User: The target is a type II secretion system protein E domain-containing protein from Pseudomonadota bacteria.

Target sequence: MTGHQVFSTLHTNSALGAFPRLLDIGVLPDIMAGNIIGVIAQRLVRMLCVHCKEAYAPTPEERQVLGAAGAKTSYIYSAVGCARCGNKGYKGRCAVMELLVMDSDLDELVARRATARELRAAAFANDFRPLAEEGIARVLDGTTNLAEVARAIDLTGRVS

Starting nanobody: EVQLVESGGGLVQAGGSLRLFCAASGFTFSDYFMAWLRQAPGKRREWVALIIPDGRPYYAKSVKDRFTISRDNAKNTVSLQMNSLKPEDTAIYFCAKIEIEGGRMSASWGQGTQVTVSS

Co-folded model of the target and the binder:
């Protein structure tokens, strides 16, 4: 059995999506005092069992979700199940994290109450990696699979 | 009681190197994000580097490729190797334990160690 159905529901993104609200609802004084160094969103995904996971070539649909890295990827991994993982195919969990760390550019934008659009642009200009990209990285390195990432992380922008 | 004790600061010439150390106690060190912050005279405290429990580091743009954060979970220590130091790096450097609450990362820090970079 190959090619499990990858996406069933949309999930809410991400510290960046909540960022303007956090700035408006009373965290600004803590930012100005240097007490808040950033915003994090975190999702737990199950890790594939290292004893029974199986490599396979991604389907065309999976390659679209994987993005530019998907064009170059020979294999990703599926969950199988064995005695060591209780036939679940997974053992343990890892965090997929989106970190938005304040820097001088972001501090200035916050101080002048810049729009959510401006804040997003500044974050992406400074090597910000959204949850989806972090999740895909864990699929590509064999830690987990697309089913787990899709369950926990909004991949909508990558399916079309 | 949470304790964070910084050391290794001092005076160094521009272009030089310095290694800071932080000894942590009073909490389950291996479960927490740790960071280095700094505060120059007349400026706000800013983050410098962050390291999460699995060892992945994150750096402020101004120090990326010059500074290296590391942690030793067996010794409950965090280090900051600072290379190619510039006068602009002059500050009090603080070791910080990172609290996460509702997606916000906030810091509680030690007393700090002075780093002075002369031109």

Where does the nanobody sit?

Model: On a largely hydrophobic patch. Its CDR3 loop forms backbone hydrogen bonds with target Asn35, Ile37, Gly38 and Ile40, while CDR1, CDR2 and the framework cover target Met97, Leu99 and Val101. All structures and binding effects here are computed, with no experimental test.

User: What does D54G/S106T/A107K do to the nanobody?

Model: Binder Asp54 has no steady contact, Ser106 rests on target Ile36, and Ala107 bonds to the target's Asn35 backbone. The mutant ranks lower than the starting design, our reference. Its pose is uncertain, so contacts cannot explain why.

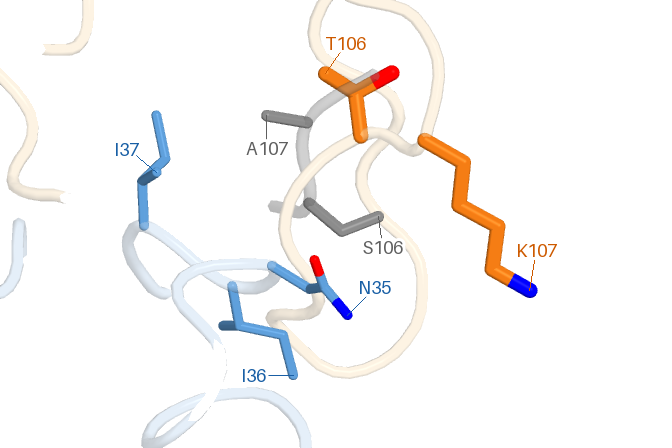
A107K/S106T overlaid on the reference pose, with old side chains gray, new ones orange and target Asn35, Ile36 and Ile37 blue. Dashes in these pictures mark polar contacts in a single prediction; the text goes by what most predictions agree on, which may be fewer bonds.

User: And R56K/I98L/S106D/A107V?

Model: Binder Arg56 lies near the like-charged target Arg138, while Ile98, Ser106 and Ala107 meet target Ile37, Ile36 and Asn35. Predicted affinity decreases sharply, and no reliable pose emerges. A charged aspartate may be unwelcome beside target Ile36.

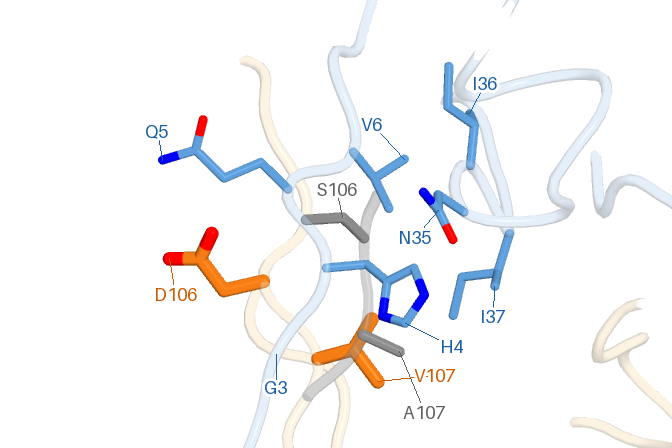
A107V/S106D with target Gln5, Asn35, Ile36 and Ile37.

User: How about L50D/G103P/A107V?

Model: Binder Leu50 touches target Leu99; Gly103 and Ala107 bond to the target backbone at Ile40 and Asn35. This mutant ranks far lower, without a dependable pose. Aspartate could bury a charge, and proline, lacking an amide hydrogen, could disturb backbone pairing.

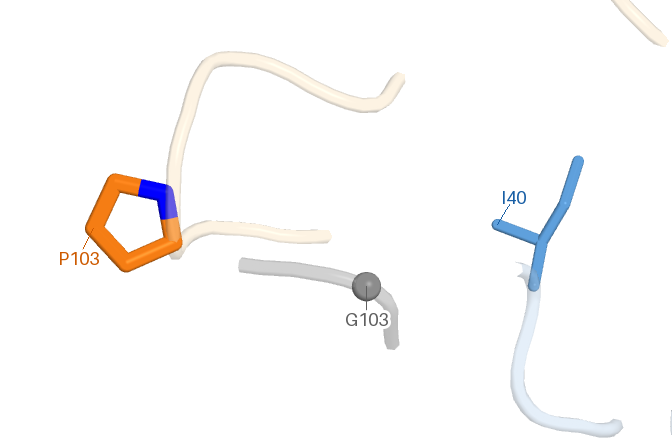
G103P overlaid on the reference pose beside target Ile40.

User: What happens with Y58F/M105L/S106T/A107K?

Model: Binder Tyr58 and Met105 share target Leu99, and positions 105 to 107 run along target Asn35 to Gly38. Predicted affinity decreases, and placement is unresolved. S106T/A107K also appears in the first mutant, so it may contribute, but neither case isolates it.

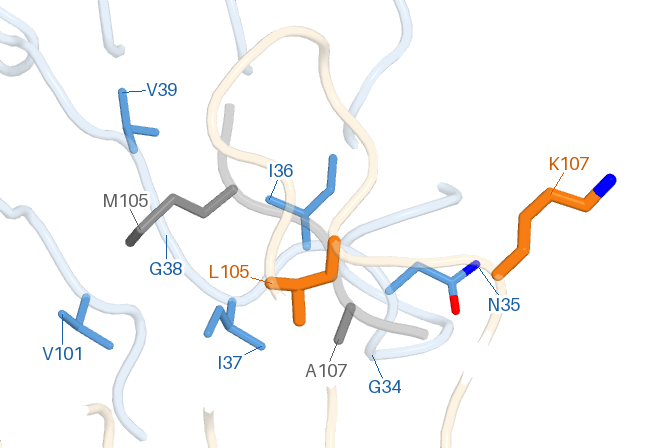
M105L/A107K on the reference pose, with target Gly34 to Val39 and Val101.

User: What about R56V/G102L/M105Y?

Model: Binder Arg56 neighbors target Arg138, Gly102 has no stable partner, and Met105 lies against target Gly38, Ile40 and Leu99. The mutant ranks much lower. With no trustworthy pose, one guess is that a rigid ring fits poorly where flexible methionine sits.

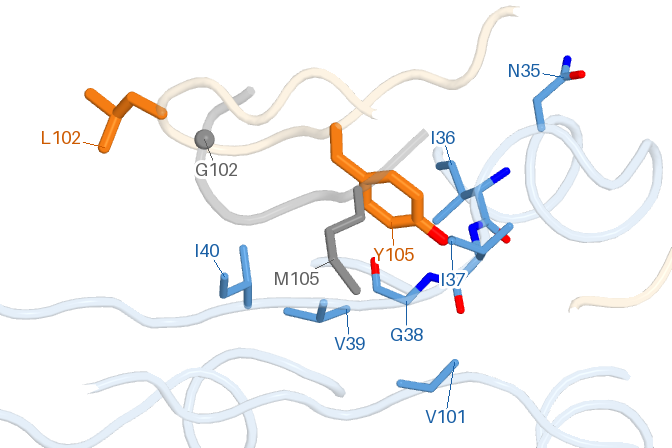
M105Y/G102L on the reference pose, along target Asn35 to Ile40.

User: And F33I/R56L/G103W?

Model: Binder Phe33 covers target Ile40 and Met97, Arg56 is near target Arg138, and Gly103 pairs with target Ile40. Here predicted affinity decreases. The pose is unclear, though tryptophan may be too bulky at 103.

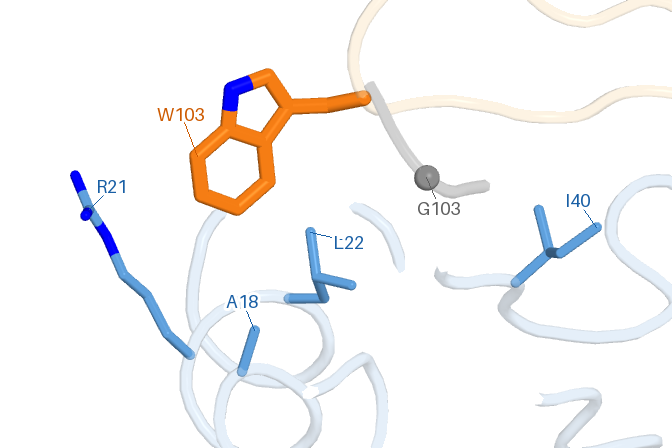
G103W on the reference pose, near target Ala18, Arg21, Leu22 and Ile40.

User: How does F33N/I52L/R56F/S106N fare?

Model: Binder Phe33 and Ile52 share target Met97; Arg56 and Ser106 lie by target Arg138 and Ile36. It ranks lower and adopts a different pose. Binder Asn33 hydrogen-bonds to target Gln42, Leu52 meets target Ala95 and Met97, Phe56 leans on target Arg138, and Asn106 grazes target Gln5 and Phe7. These contacts apparently do not make up for the original arrangement.

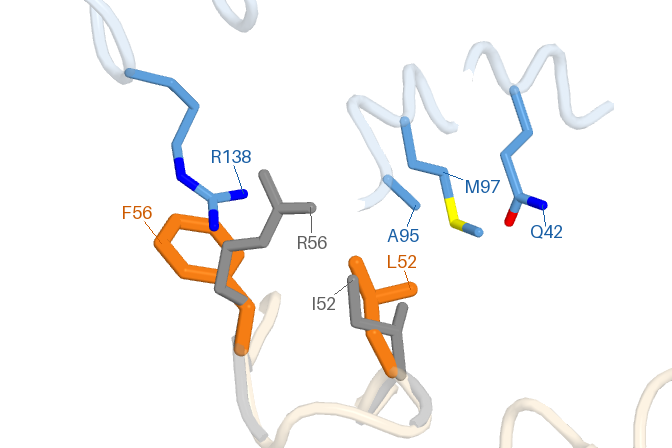
R56F/I52L with target Gln42, Ala95, Met97 and Arg138, the old binder overlaid on the new pose.

User: What does Y58L/R104L/M105Y give?

Model: Binder Tyr58 and Met105 contact target Leu99, and Arg104 reaches target Leu22 and Val27. Predicted affinity decreases greatly, with no clear placement. Tyrosine at 105 is again a suspect.

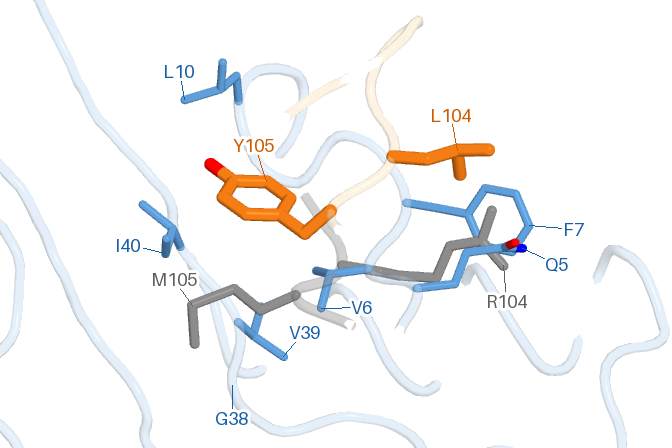
M105Y/R104L with target Phe7, Leu10 and Gly38 to Ile40.

User: And A35S/L50W/I52L/G102L?

Model: Binder Leu50 and Ile52 touch target Leu99 and Met97; Ala35 and Gly102 lack steady contacts. The mutant ranks lower and has no settled pose. Tryptophan might crowd target Leu99.

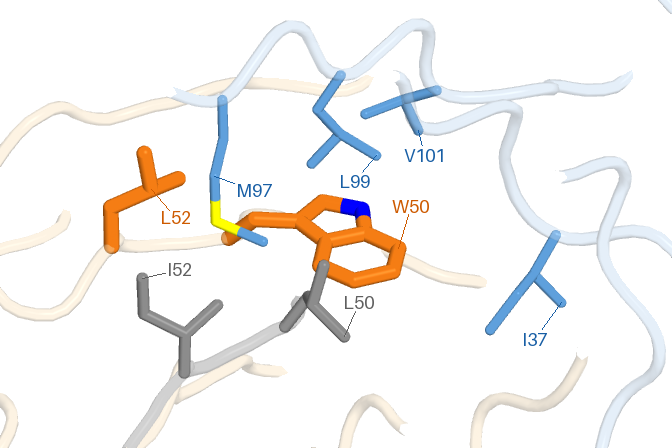
L50W/I52L with target Ile37, Met97, Leu99 and Val101.

User: What about Y58L/I100W/M105S/S106Q?

Model: Binder Tyr58, Ile100 and Met105 together cover target Leu99 and Ile40, with Ser106 on target Ile36. There is a large decrease in predicted affinity, and the pose is doubtful. Small, polar serine plausibly gives up methionine's hydrophobic packing.

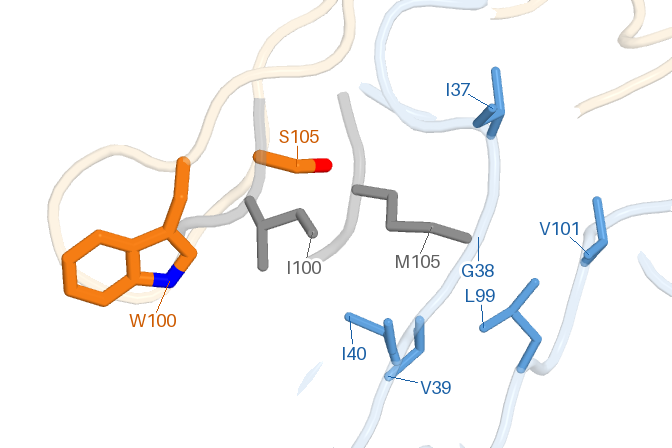
M105S/I100W on the reference pose, with target Ile37 to Ile40 and Leu99.

User: How about L50I/G103M/R104I?

Model: Binder Leu50 touches target Leu99, Gly103 offers target Ile40 a backbone bond, and Arg104 lies on target Leu22 and Val27. This mutant ranks far higher and becomes the reference.

Binder Met103 keeps that bond and nestles against target Phe7, Ala18, Ile40 and Ala41. Ile50 spans target Leu99 and Val101, Ile104 meets target Leu22 and Ile36, and the unchanged Met105 gains target Val39. Filling hydrophobic space and removing a charge from nonpolar surroundings probably help, although the edits' shares cannot be separated.

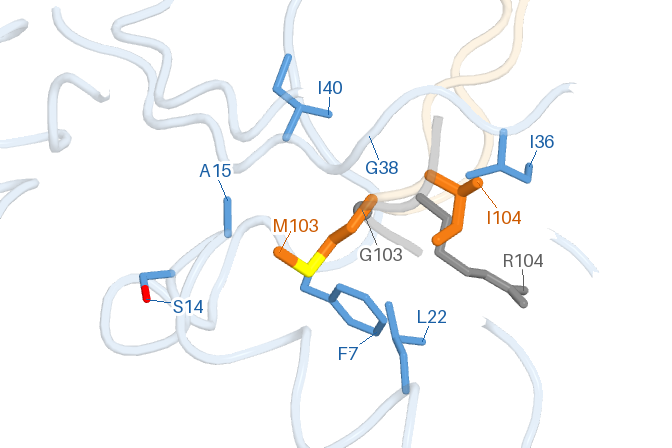
G103M/R104I with target Phe7, Leu22, Ile36 and Ile40.

User: What does I98E/G102F/S106G do?

Model: Binder Ile98 rests on target Ile37, Gly102 brushes target Ile40, and Ser106 contacts target Asn35 and Ile36. Against the new reference, predicted affinity decreases steeply. The pose shifts: binder Glu98 meets target Ile40, Phe102 reaches target Leu10, Ala18, Val39 and Ala41, and Gly106 skims target Gln5. Binder Met103 loses target Ala18 and Ala41, and Ile100 loses target Ile40. Phenylalanine may be competing for methionine's space, while glutamate brings charge to a greasy surface.

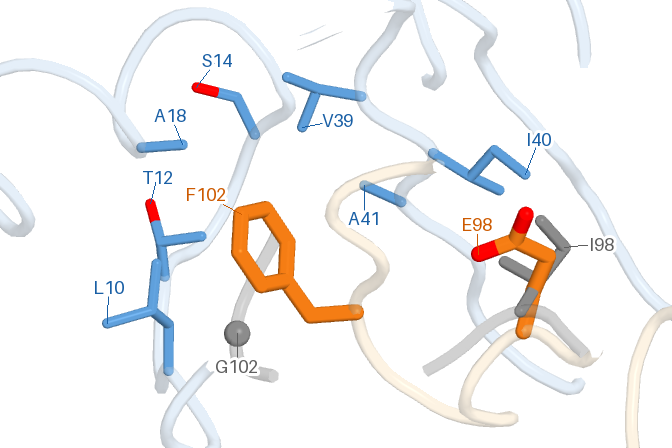
G102F/I98E with target Leu10, Ala18 and Val39 to Ala41, the old binder overlaid on the new pose.

User: And Y32H/F33L/I52T/P53D?

Model: Binder Phe33 touches target Ile40 and Met97, Ile52 shares the latter, and Tyr32 and Pro53 have no consistent partners. Predicted affinity increases, making this the reference. Binder Leu33 and Thr52 stay on target Met97, Asp53 just reaches it, and His32 stays free. Binder Pro57 gains a backbone hydrogen bond to target Arg129, which binder Tyr58 now also touches. Smaller side chains may let CDR2 settle closer, but no single edit can be credited.

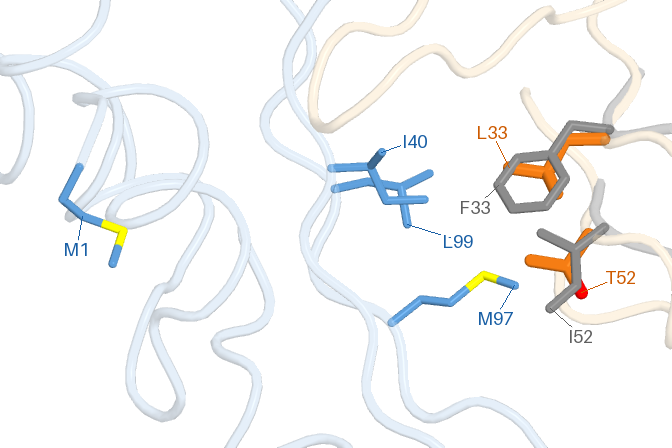
F33L/I52T with target Ile40, Met97 and Leu99.

User: What happens with I50V/T52M/Y58W/M105Y?

Model: Binder Ile50, Thr52 and Tyr58 cover target Met97, Leu99, Val101 and Arg129, while Met105 follows target Ile37 to Ile40. The mutant ranks far lower, with no convincing pose. Every mutant carrying Tyr105 drops heavily, suggesting a poor fit, though other edits always accompany it.

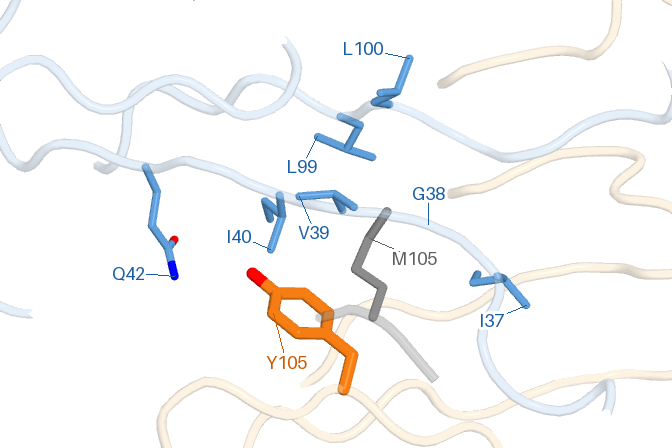
M105Y on the reference pose, with target Ile37 to Ile40 and Leu99.

User: How does L33M/T52I/Y58F/M105L fare?

Model: Binder Leu33 and Thr52 touch target Met97, Tyr58 meets target Leu99 and Arg129, and Met105 bridges the target's Ile37 strand and Leu99. It ranks lower. Binder Met33 moves to target Leu99, Ile52 keeps target Met97, and Phe58 only grazes target Leu99 and Glu134. Binder Leu105 retains the strand contacts but loses target Leu99. Thinner packing at 58 and 105 may be responsible.

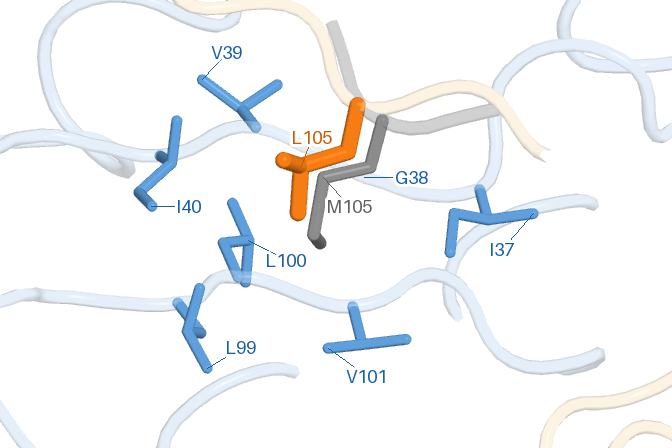
M105L with target Ile37 to Ile40 and Leu99 to Val101.

User: Which design is best overall?

Model: The one combining L50I/G103M/R104I with Y32H/F33L/I52T/P53D. It ranks far higher than the start, with a moderately confident predicted interface.

Final sequence: EVQLVESGGGLVQAGGSLRLFCAASGFTFSDHLMAWLRQAPGKRREWVAIITDDGRPYYAKSVKDRFTISRDNAKNTVSLQMNSLKPEDTAIYFCAKIEIEGMIMSASWGQGTQVTVSS

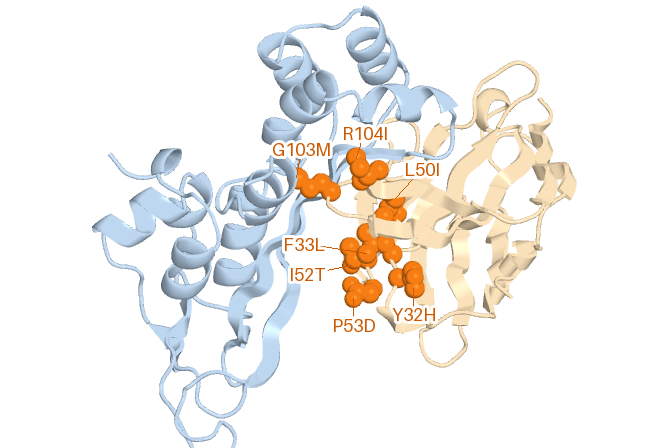
The final complex, with the target pale blue, the binder pale orange and side chains changed from the start as orange spheres.

User: What does this target want from a binder?

Model: The predictions favor a CDR3 whose backbone at 103, 105 and 107 pairs with the target between Asn35 and Ile40, supported by hydrophobic side chains: flexible methionines at 103 and 105, and isoleucines at 98, 100 and 104. Alongside it, they favor compact binder Leu33 and Thr52 on target Met97, Ile50 over target Leu99 and Val101, and Tyr58 against target Leu99 and Arg129. Framework Arg44 and Lys64 add salt bridges to target Asp107 and Asp127.

Because edits come in groups, the cautions are tentative. The predictions disfavor replacing binder Met105, Tyr58, Ser106 or Ala107, putting acids at 50 or 98, adding bulk at 102, and placing proline or tryptophan at 103.